# Design review: a minibinder for a PAS domain-containing protein

Target, a PAS domain-containing protein from Alphaproteobacteria: MNGSGETNGVEILSRYIDPEKTPIDYQVEILRYWNEKRGERFAPRWDEFSLYELPPRAIPLINVTDIVPKPLKSTYRFWGSGLTEVFGGDYTGKGPQDVPPKTRGINMKGGCARLVRDRVPNFEIKDFETEKGLFGRALILRVIFSDDGETVNKGLNSYFFESLTGRSKLTDFYETVFSKVG

Starting minibinder, 63 residues: QNYPINEGMTEAEARALVEAAERGEMTDAQVEKLLKTLFKMARKNPKFDDLYFRIAEVAKARR

In silico complex, binder last:
């Protein structure tokens, strides 16, 4: 029995592209604000960055992680209400391995490892097929923070969701990702 | 239109189909079938990743 639920619960393909290429307006603004706050440093401190200076549309679809090394672990310090709707739960205080779908641990943990390794923002296009055969896309901008100027100790993940097939609203996408219509 | 879309496609055959879709020569149903087929193929073999993401852009544009 696969106790982790890592395979084939939701089929995923992903690709990373230049974060400056995000087509999502509030992600452009987040990246611009983040660059403003860091100046010439690789990352700003968390206390230099305020969620309330971000576009209000972005806030429901953001989470913030506390990141510690060795072993690498991340814990959600903030979990937007839109993510609760999409993922079917509020994962504040929990980690990526707790978030459905069952393949999440590999993708979300790998994403955190990538941020800590590379020490730069990333932008992931993550395509997935739902149980109902619909295709969805998550556009995920990730930015980093360093409170000591040396290590990455926080991340902010900004989400945008869309359907690749049919005329899907966020609600339809949400239902197809988590099979809540039953 | 004669577009034989199946998981047995070679990379060259899949590329020709994606190019036809990009030229607007496929119906919405054919684009969706190609999208679903290439997704499965790319999951099994990453040499199909680029072709998958190309057809995904065609499908998105048709929404």
């Amino acid at each position: 029995m696969n106790g982790s639920g890592e395979t084939n619960g939701v089929e995923i393909l992903s690709r990373y592209i230049d974060p400056e290429k995000t087509p999502i307006d509030y992600q452009v603004e987040i990246l611009r604000y983040w660059n403003e706050k860091r100046g010439e440093r690789f990352a700003p401190r968390w206390d230099e960055f305020s969620l309330y200076e971000l576009p209000p549309r972005a806030i429901p679809l953001i989470n913030v992680t506390d990141i510690v090394p060795k072993p690498l672990k991340s814990t959600y310090r903030f979990w937007g209400s839109g993510l609760t709707e999409v993922f079917g739960g509020d994962y504040t205080g929990k980690g990526p391995q707790d978030v459905p779908p069952k393949t999440r641990g590999i993708n979300m943990k790998g994403g955190c490892a990538r941020l800590v390794r590379d020490r730069v923002p990333n932008f992931e296009i993550k395509d997935f097929e739902t149980e109902k055969g619909l295709f969805g896309r998550a556009l995920i901008l990730r930015v980093i923070f360093s409170d000591d100027g040396e290590t990455v100790n926080k991340g902010l993940n900004s989400y945008f969701f869309e359907s690749l097939t049919g005329r899907s609203k966020l609600t339809d996408f949400y239902e197809t990702v988590f099979s809540k219509v039953g | 239109q004669n577009y034989p879309i199946n998981e047995g496609m070679t990379e060259a055959e899949a590329r020709a189909l994606v190019e036809a879709a990009e030229r607007g020569e496929m119906t919405d149903a054919q684009v969706e079938k190609l999208l679903k087929t290439l997704f499965k193929m790319a999951r099994k073999n990453p040499k199909f990743d680029d072709l998958y993401f190309r057809i995904a852009e065609v499908a998105k544009a048709r929404r």

The site lies mostly on the target's strands, where hydrophobic Ile12, Leu13 and Phe135 sit among charged Glu11, Arg15, Asp127, Glu129, Arg137 and Glu162. A target loop adds Leu164, Thr165 and Gly166. The binder meets this surface with its second and third helices and its last residue, Arg63. All structures and outcomes here are computed predictions, untested by experiment.

## 1. F39I and Y52L

The predicted interaction with the target suffers greatly in the F39I/Y52L mutant. In the starting binder, Phe39 on helix 2 lies against target residues Glu11 to Leu13, Asp127 to Glu129 and Phe135, while Tyr52 on helix 3 touches target Leu13 and hydrogen-bonds to Asp127. With smaller aliphatic replacements, the binder cannot be placed reliably. One or both rings probably help seat it, and the starting design stays.

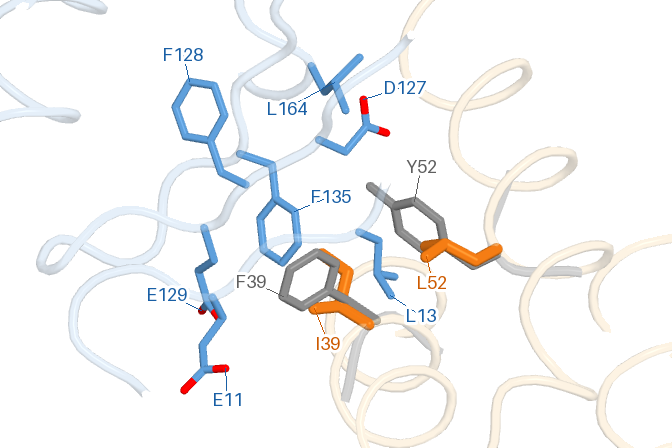
F39I and Y52L overlaid on the earlier pose, with old side chains gray, new ones orange and target residues, including Leu13, Asp127 and Phe135, blue. These views use one predicted model apiece and draw its polar contacts as dashes; the discussion ignores those that don't recur across predictions.

## 2. L35F and F53W

L35F with F53W likely favors complex formation. On helix 2, Phe35 keeps leucine's contact with target Phe135 and adds Leu164. On helix 3, Trp53 still covers target Leu13, Ser14 and Arg15 but extends to Ile125 and Asp127. Binder Arg43 gains a salt bridge to target Glu6, while binder Asp50 loses one to Arg15. The larger rings plausibly cover the strands more fully, though neither can be credited alone. Both are carried forward.

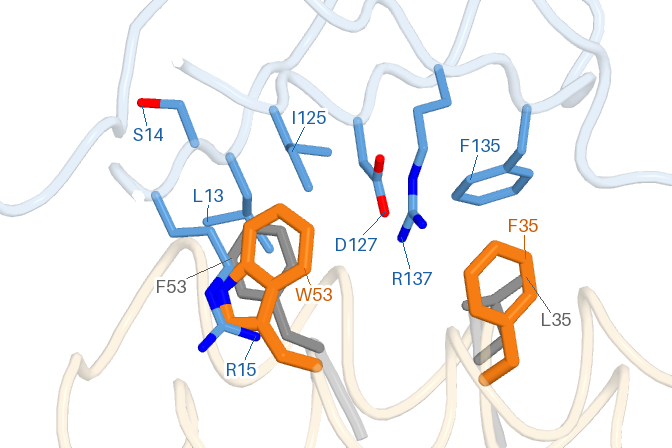
L35F and F53W with target Leu13, Arg15, Ile125, Asp127 and Phe135.

## 3. E32Y and D49S

The computed effect of E32Y and D49S on binding is favorable. Glu32 on helix 2 has no lasting contact in the running best, and tyrosine only grazes target Gly166. On helix 3, Ser49 settles against target Asn2, which aspartate merely brushed. These small changes explain little, although shedding negative charge near a site rich in acids may help. This mutant becomes the running best.

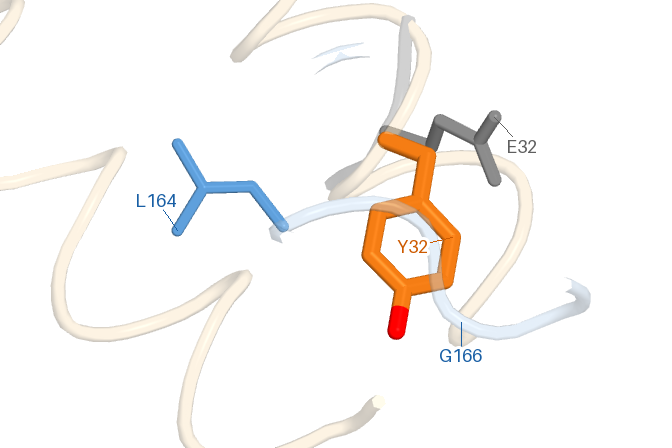
E32Y with target Leu164 and Gly166.

## 4. F39V, A42M and R63M

Set against the running best, the F39V/A42M/R63M mutant is predicted to bind far more weakly. Of phenylalanine's target partners, Val39 retains only Ile12. Met42 on helix 2 reaches target Ile12 as well as Leu13, but neighboring binder Arg43 trades its salt bridge with Glu11 for one with Glu129. Met63 rests on target Thr165 and cannot pair with Glu162 as arginine did. Lost packing and lost charge pairing may both contribute, and nothing is kept.

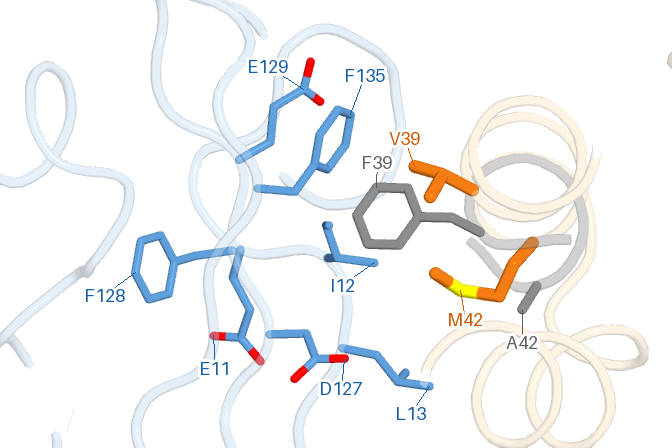
F39V and A42M with target Glu11, Ile12, Leu13 and Phe135.

## 5. A56M and A59L

What A56M and A59L do to modelled binding is weaken it sharply. Both sit on helix 3. Ala56 lightly touches target Asp127 and Arg137, whereas methionine leans on Leu164; Leu59, like alanine, only skims that leucine. Binder Glu57 loses its salt bridge to target Arg137, and binder Lys60 its packing against Glu162 and Leu164. The added bulk may displace the helix, and both alanines stay.

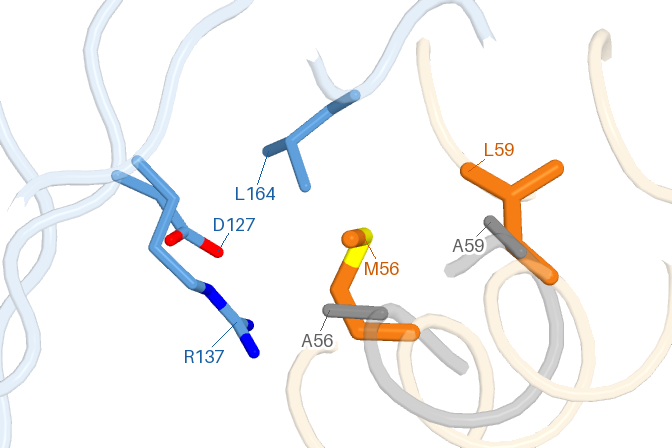
A56M and A59L with target Asp127, Arg137 and Leu164.

## 6. S49I and W53M

Judged against the running best, the S49I/W53M mutant's predicted hold on the target is much looser. Met53 keeps only target Arg15 from tryptophan's broad footprint, and Ile49 leaves target Asn2 for a glancing contact with Arg15. Binder Phe39 also loses some packing, and Arg63 its salt bridge. A flexible chain seems a poor substitute for a flat ring across these strands. Neither mutation is retained.

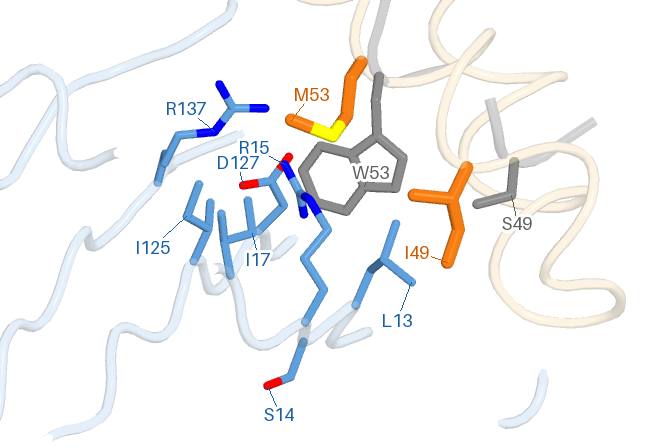
S49I and W53M with target Leu13, Ser14, Arg15, Ile125 and Asp127.

## 7. K36L and A42G

With K36L and A42G, the modelled interaction suffers. Leu36 on helix 2 lies against target Phe135 just as lysine did. Gly42 nearly loses alanine's contact with target Leu13, and binder Phe39 slips off target Phe128. Glycine removes a methyl group and tends to destabilize helices, so it is a plausible cause, though not an isolated one. The running best is unchanged.

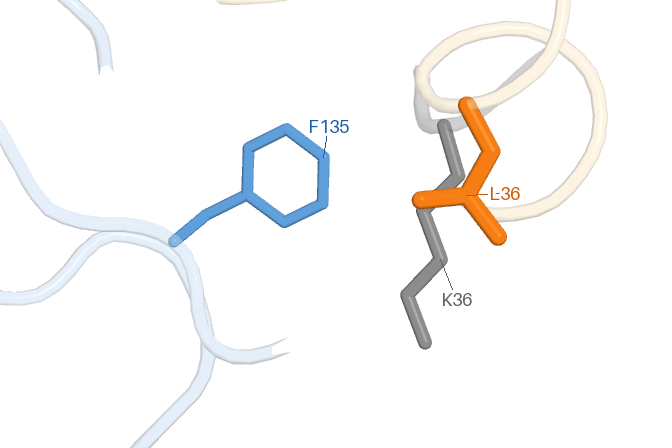
K36L with target Phe135.

## 8. K36W and R63Q

K36W with R63Q is predicted to strongly disfavor complex formation. Trp36 finds no target partner beyond Phe135, which lysine already touches. Gln63 hydrogen-bonds to the backbone of target Ser163 and makes a backbone hydrogen bond with Arg167, but gives up the salt bridge to Glu162. Neutral bonds may not make up for that charge pair. Both mutations are dropped.

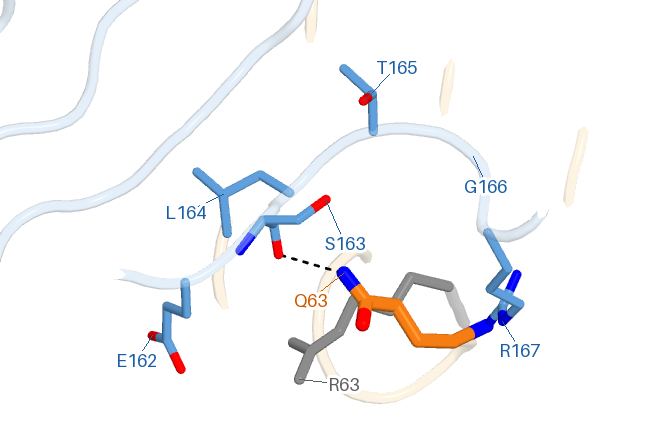
R63Q with target residues Glu162 through Arg167.

## 9. A42W and Y52H

The expected effect of A42W and Y52H on binding is highly detrimental. His52 preserves the hydrogen bond to target Asp127 but loses tyrosine's contact with Leu13. Trp42 spreads onto target Ile12, while binder Phe39 loses Glu11 and Ile12, and binder Arg43 its bond to the Ile12 backbone. As with Met42, a large residue here may crowd its neighbors off the strand. The running best stands.

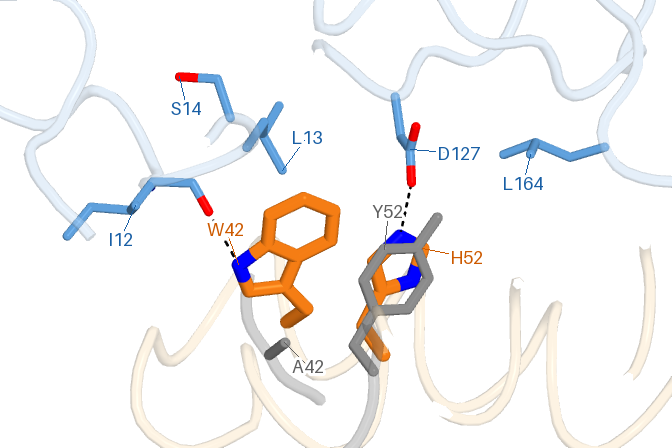
A42W and Y52H with target Ile12, Leu13 and Asp127.

## 10. F39Y, R43W and W53L

Compared with the running best, the F39Y/R43W/W53L mutant is computed to bind far more weakly. No dependable placement emerges, so its contacts are unknown. Trp43 cannot reproduce arginine's salt bridges to target Glu6 and Glu11, Leu53 offers less surface than tryptophan, and Tyr39 brings a hydroxyl to a closely surrounded position. Any of these could be responsible, and none is kept.

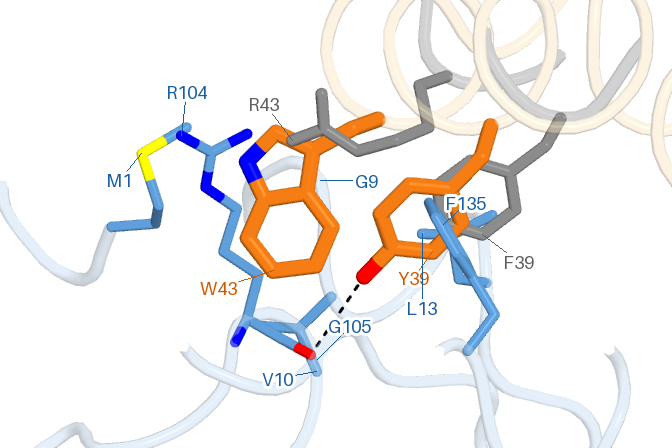
F39Y and R43W with target Val10, Leu13, Arg104 and Phe135.

## 11. D28R, A29D and Y32W

What D28R, A29D and Y32W do to predicted binding is strengthen it. All lie on helix 2. Where Tyr32 only grazed target Gly166, Trp32 rests against Leu164 and Thr165. Binder positions 28 and 29 make no sustained contact before or after. The larger ring reaching the target loop is the simplest explanation, but the charge changes could act indirectly. All three enter the running best.

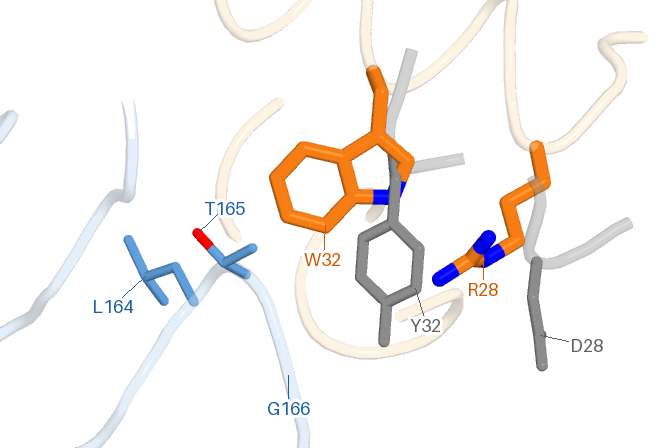
Y32W and D28R with target Leu164, Thr165 and Gly166.

## 12. F39I and K60A

The computed interaction between the target and the F39I/K60A mutant suffers badly. Ile39 holds only target Ile12 and Phe135, and binder Arg43 no longer lies against Glu11 and Leu13. On helix 3, Ala60 removes a positive charge near target Arg137 but also forfeits the salt bridge to Glu162 and most contact with Leu164. Any relief from repulsion appears outweighed, and the mutant is set aside.

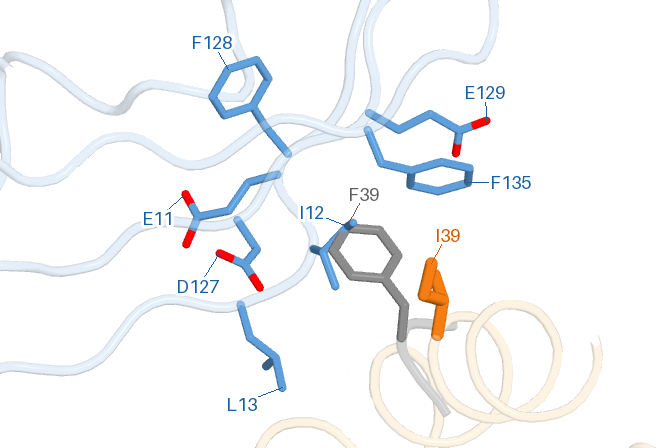
F39I with target Ile12, Leu13, Asp127 and Phe135.

## 13. F39I and R63I

F39I with R63I likely disfavors complex formation by a wide margin. Ile39 again reaches only target Ile12 and Phe135, suggesting that a branched chain cannot span what the ring does. Ile63 touches target Thr165 in place of arginine's bonds to Glu162 and the Ser163 backbone, and binder Trp32 loses Leu164. Neither mutation goes forward.

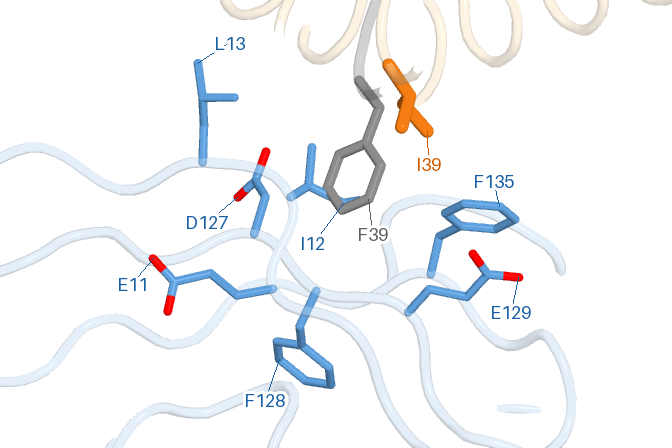
F39I with target Glu11, Ile12, Phe128, Glu129 and Phe135.

## 14. W53E and R63M

The modelled effect of W53E and R63M on binding is severely detrimental. Glu53 forms salt bridges with target Arg15 and Arg137 but surrenders tryptophan's packing. Met63 lies along target Thr165 and Gly166 without pairing with Glu162, and binder Trp32 again loses Leu164. The new charge pairs, which carry a cost in shedding water, apparently do not repay these losses. The running best is retained.

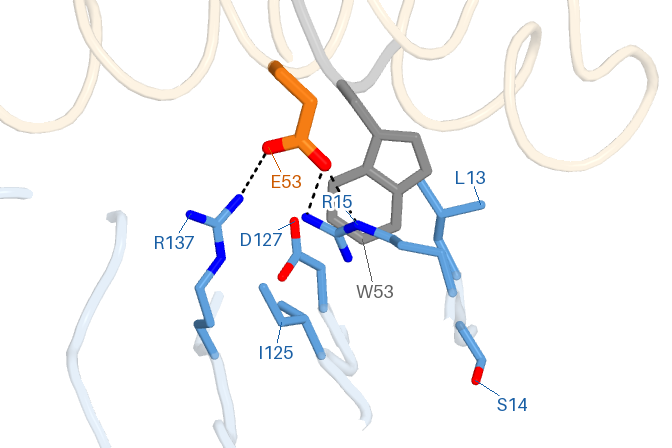
W53E with target Leu13, Arg15, Ile125 and Arg137.

## 15. F35H and A56Y

Beside the running best, the F35H/A56Y mutant is expected to bind much more weakly. His35 keeps target Phe135 and Leu164 as partners, while Tyr56 presses against target Arg137 and Leu164 and hydrogen-bonds to Glu162. Other contacts appear too, including a salt bridge from binder Lys36 to target Glu129, but binder Ala42 loses Leu13 and Arg63 its bridge to Glu162. Bulk at 56 may shift the binder, or polar histidine may suit its hydrophobic neighbors poorly. Both are discarded.

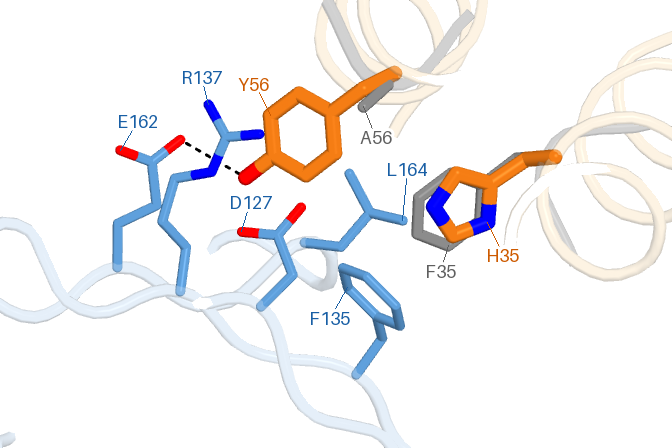
F35H and A56Y with target Phe135, Arg137, Glu162 and Leu164.

## 16. F39L and E57L

The F39L/E57L mutant is predicted to bind far less tightly than the running best. It has no reliable bound arrangement, so only the old contacts offer clues. Leu39 lacks the ring that spans the target's strands, and Leu57 cannot form glutamate's salt bridge to target Arg137. Either loss could unseat the binder, and neither mutation is adopted.

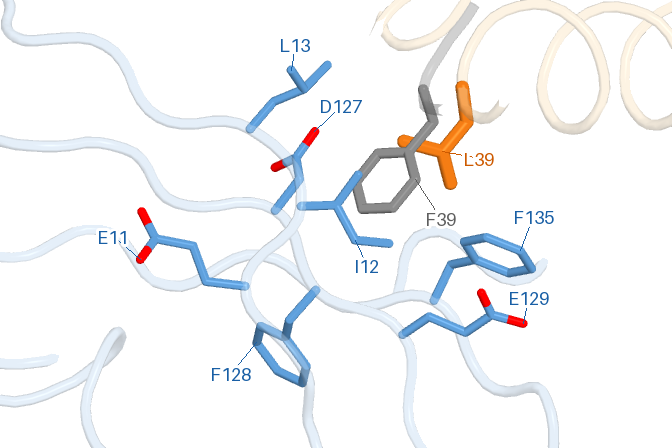
F39L with target Ile12, Leu13, Phe128 and Phe135.

## What this target wants from a binder

The best design overall is mutant 11, which is predicted to bind far better than the start. It carries D28R, A29D, E32W, L35F, D49S and F53W.

Final sequence: QNYPINEGMTEAEARALVEAAERGEMTRDQVWKLFKTLFKMARKNPKFSDLYWRIAEVAKARR

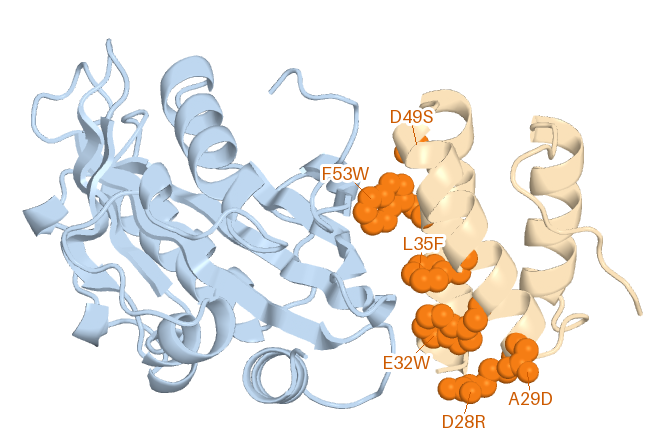
The whole final complex, with the target pale blue, the binder pale orange and side chains that differ from the start as orange spheres.

The predictions favor a broad aromatic face. Binder Phe39 spans the target from Ile12 and Leu13 to Phe135, Tyr52 combines packing with a hydrogen bond to target Asp127, and Trp53 reaches from target Arg15 to Ile125. Binder Phe35 and Trp32 extend this face to the target loop around Leu164.

Around it, they favor complementary charges: binder Arg43 with target Glu11, binder Glu57 with target Arg137, and binder Lys60 and Arg63 with target Glu162. Alanine appears to suit binder positions 42 and 56, probably by leaving room for these neighbors to engage.

They disfavor aliphatic replacements at 39, nonaromatic residues at 53, bulk at 42 or 56, glycine at 42 and neutral residues at 63, even when new contacts appear. Every mutant combines mutations, so these preferences are inferences, best supported at 39, 53 and 63, where the pattern recurs with different accompanying changes.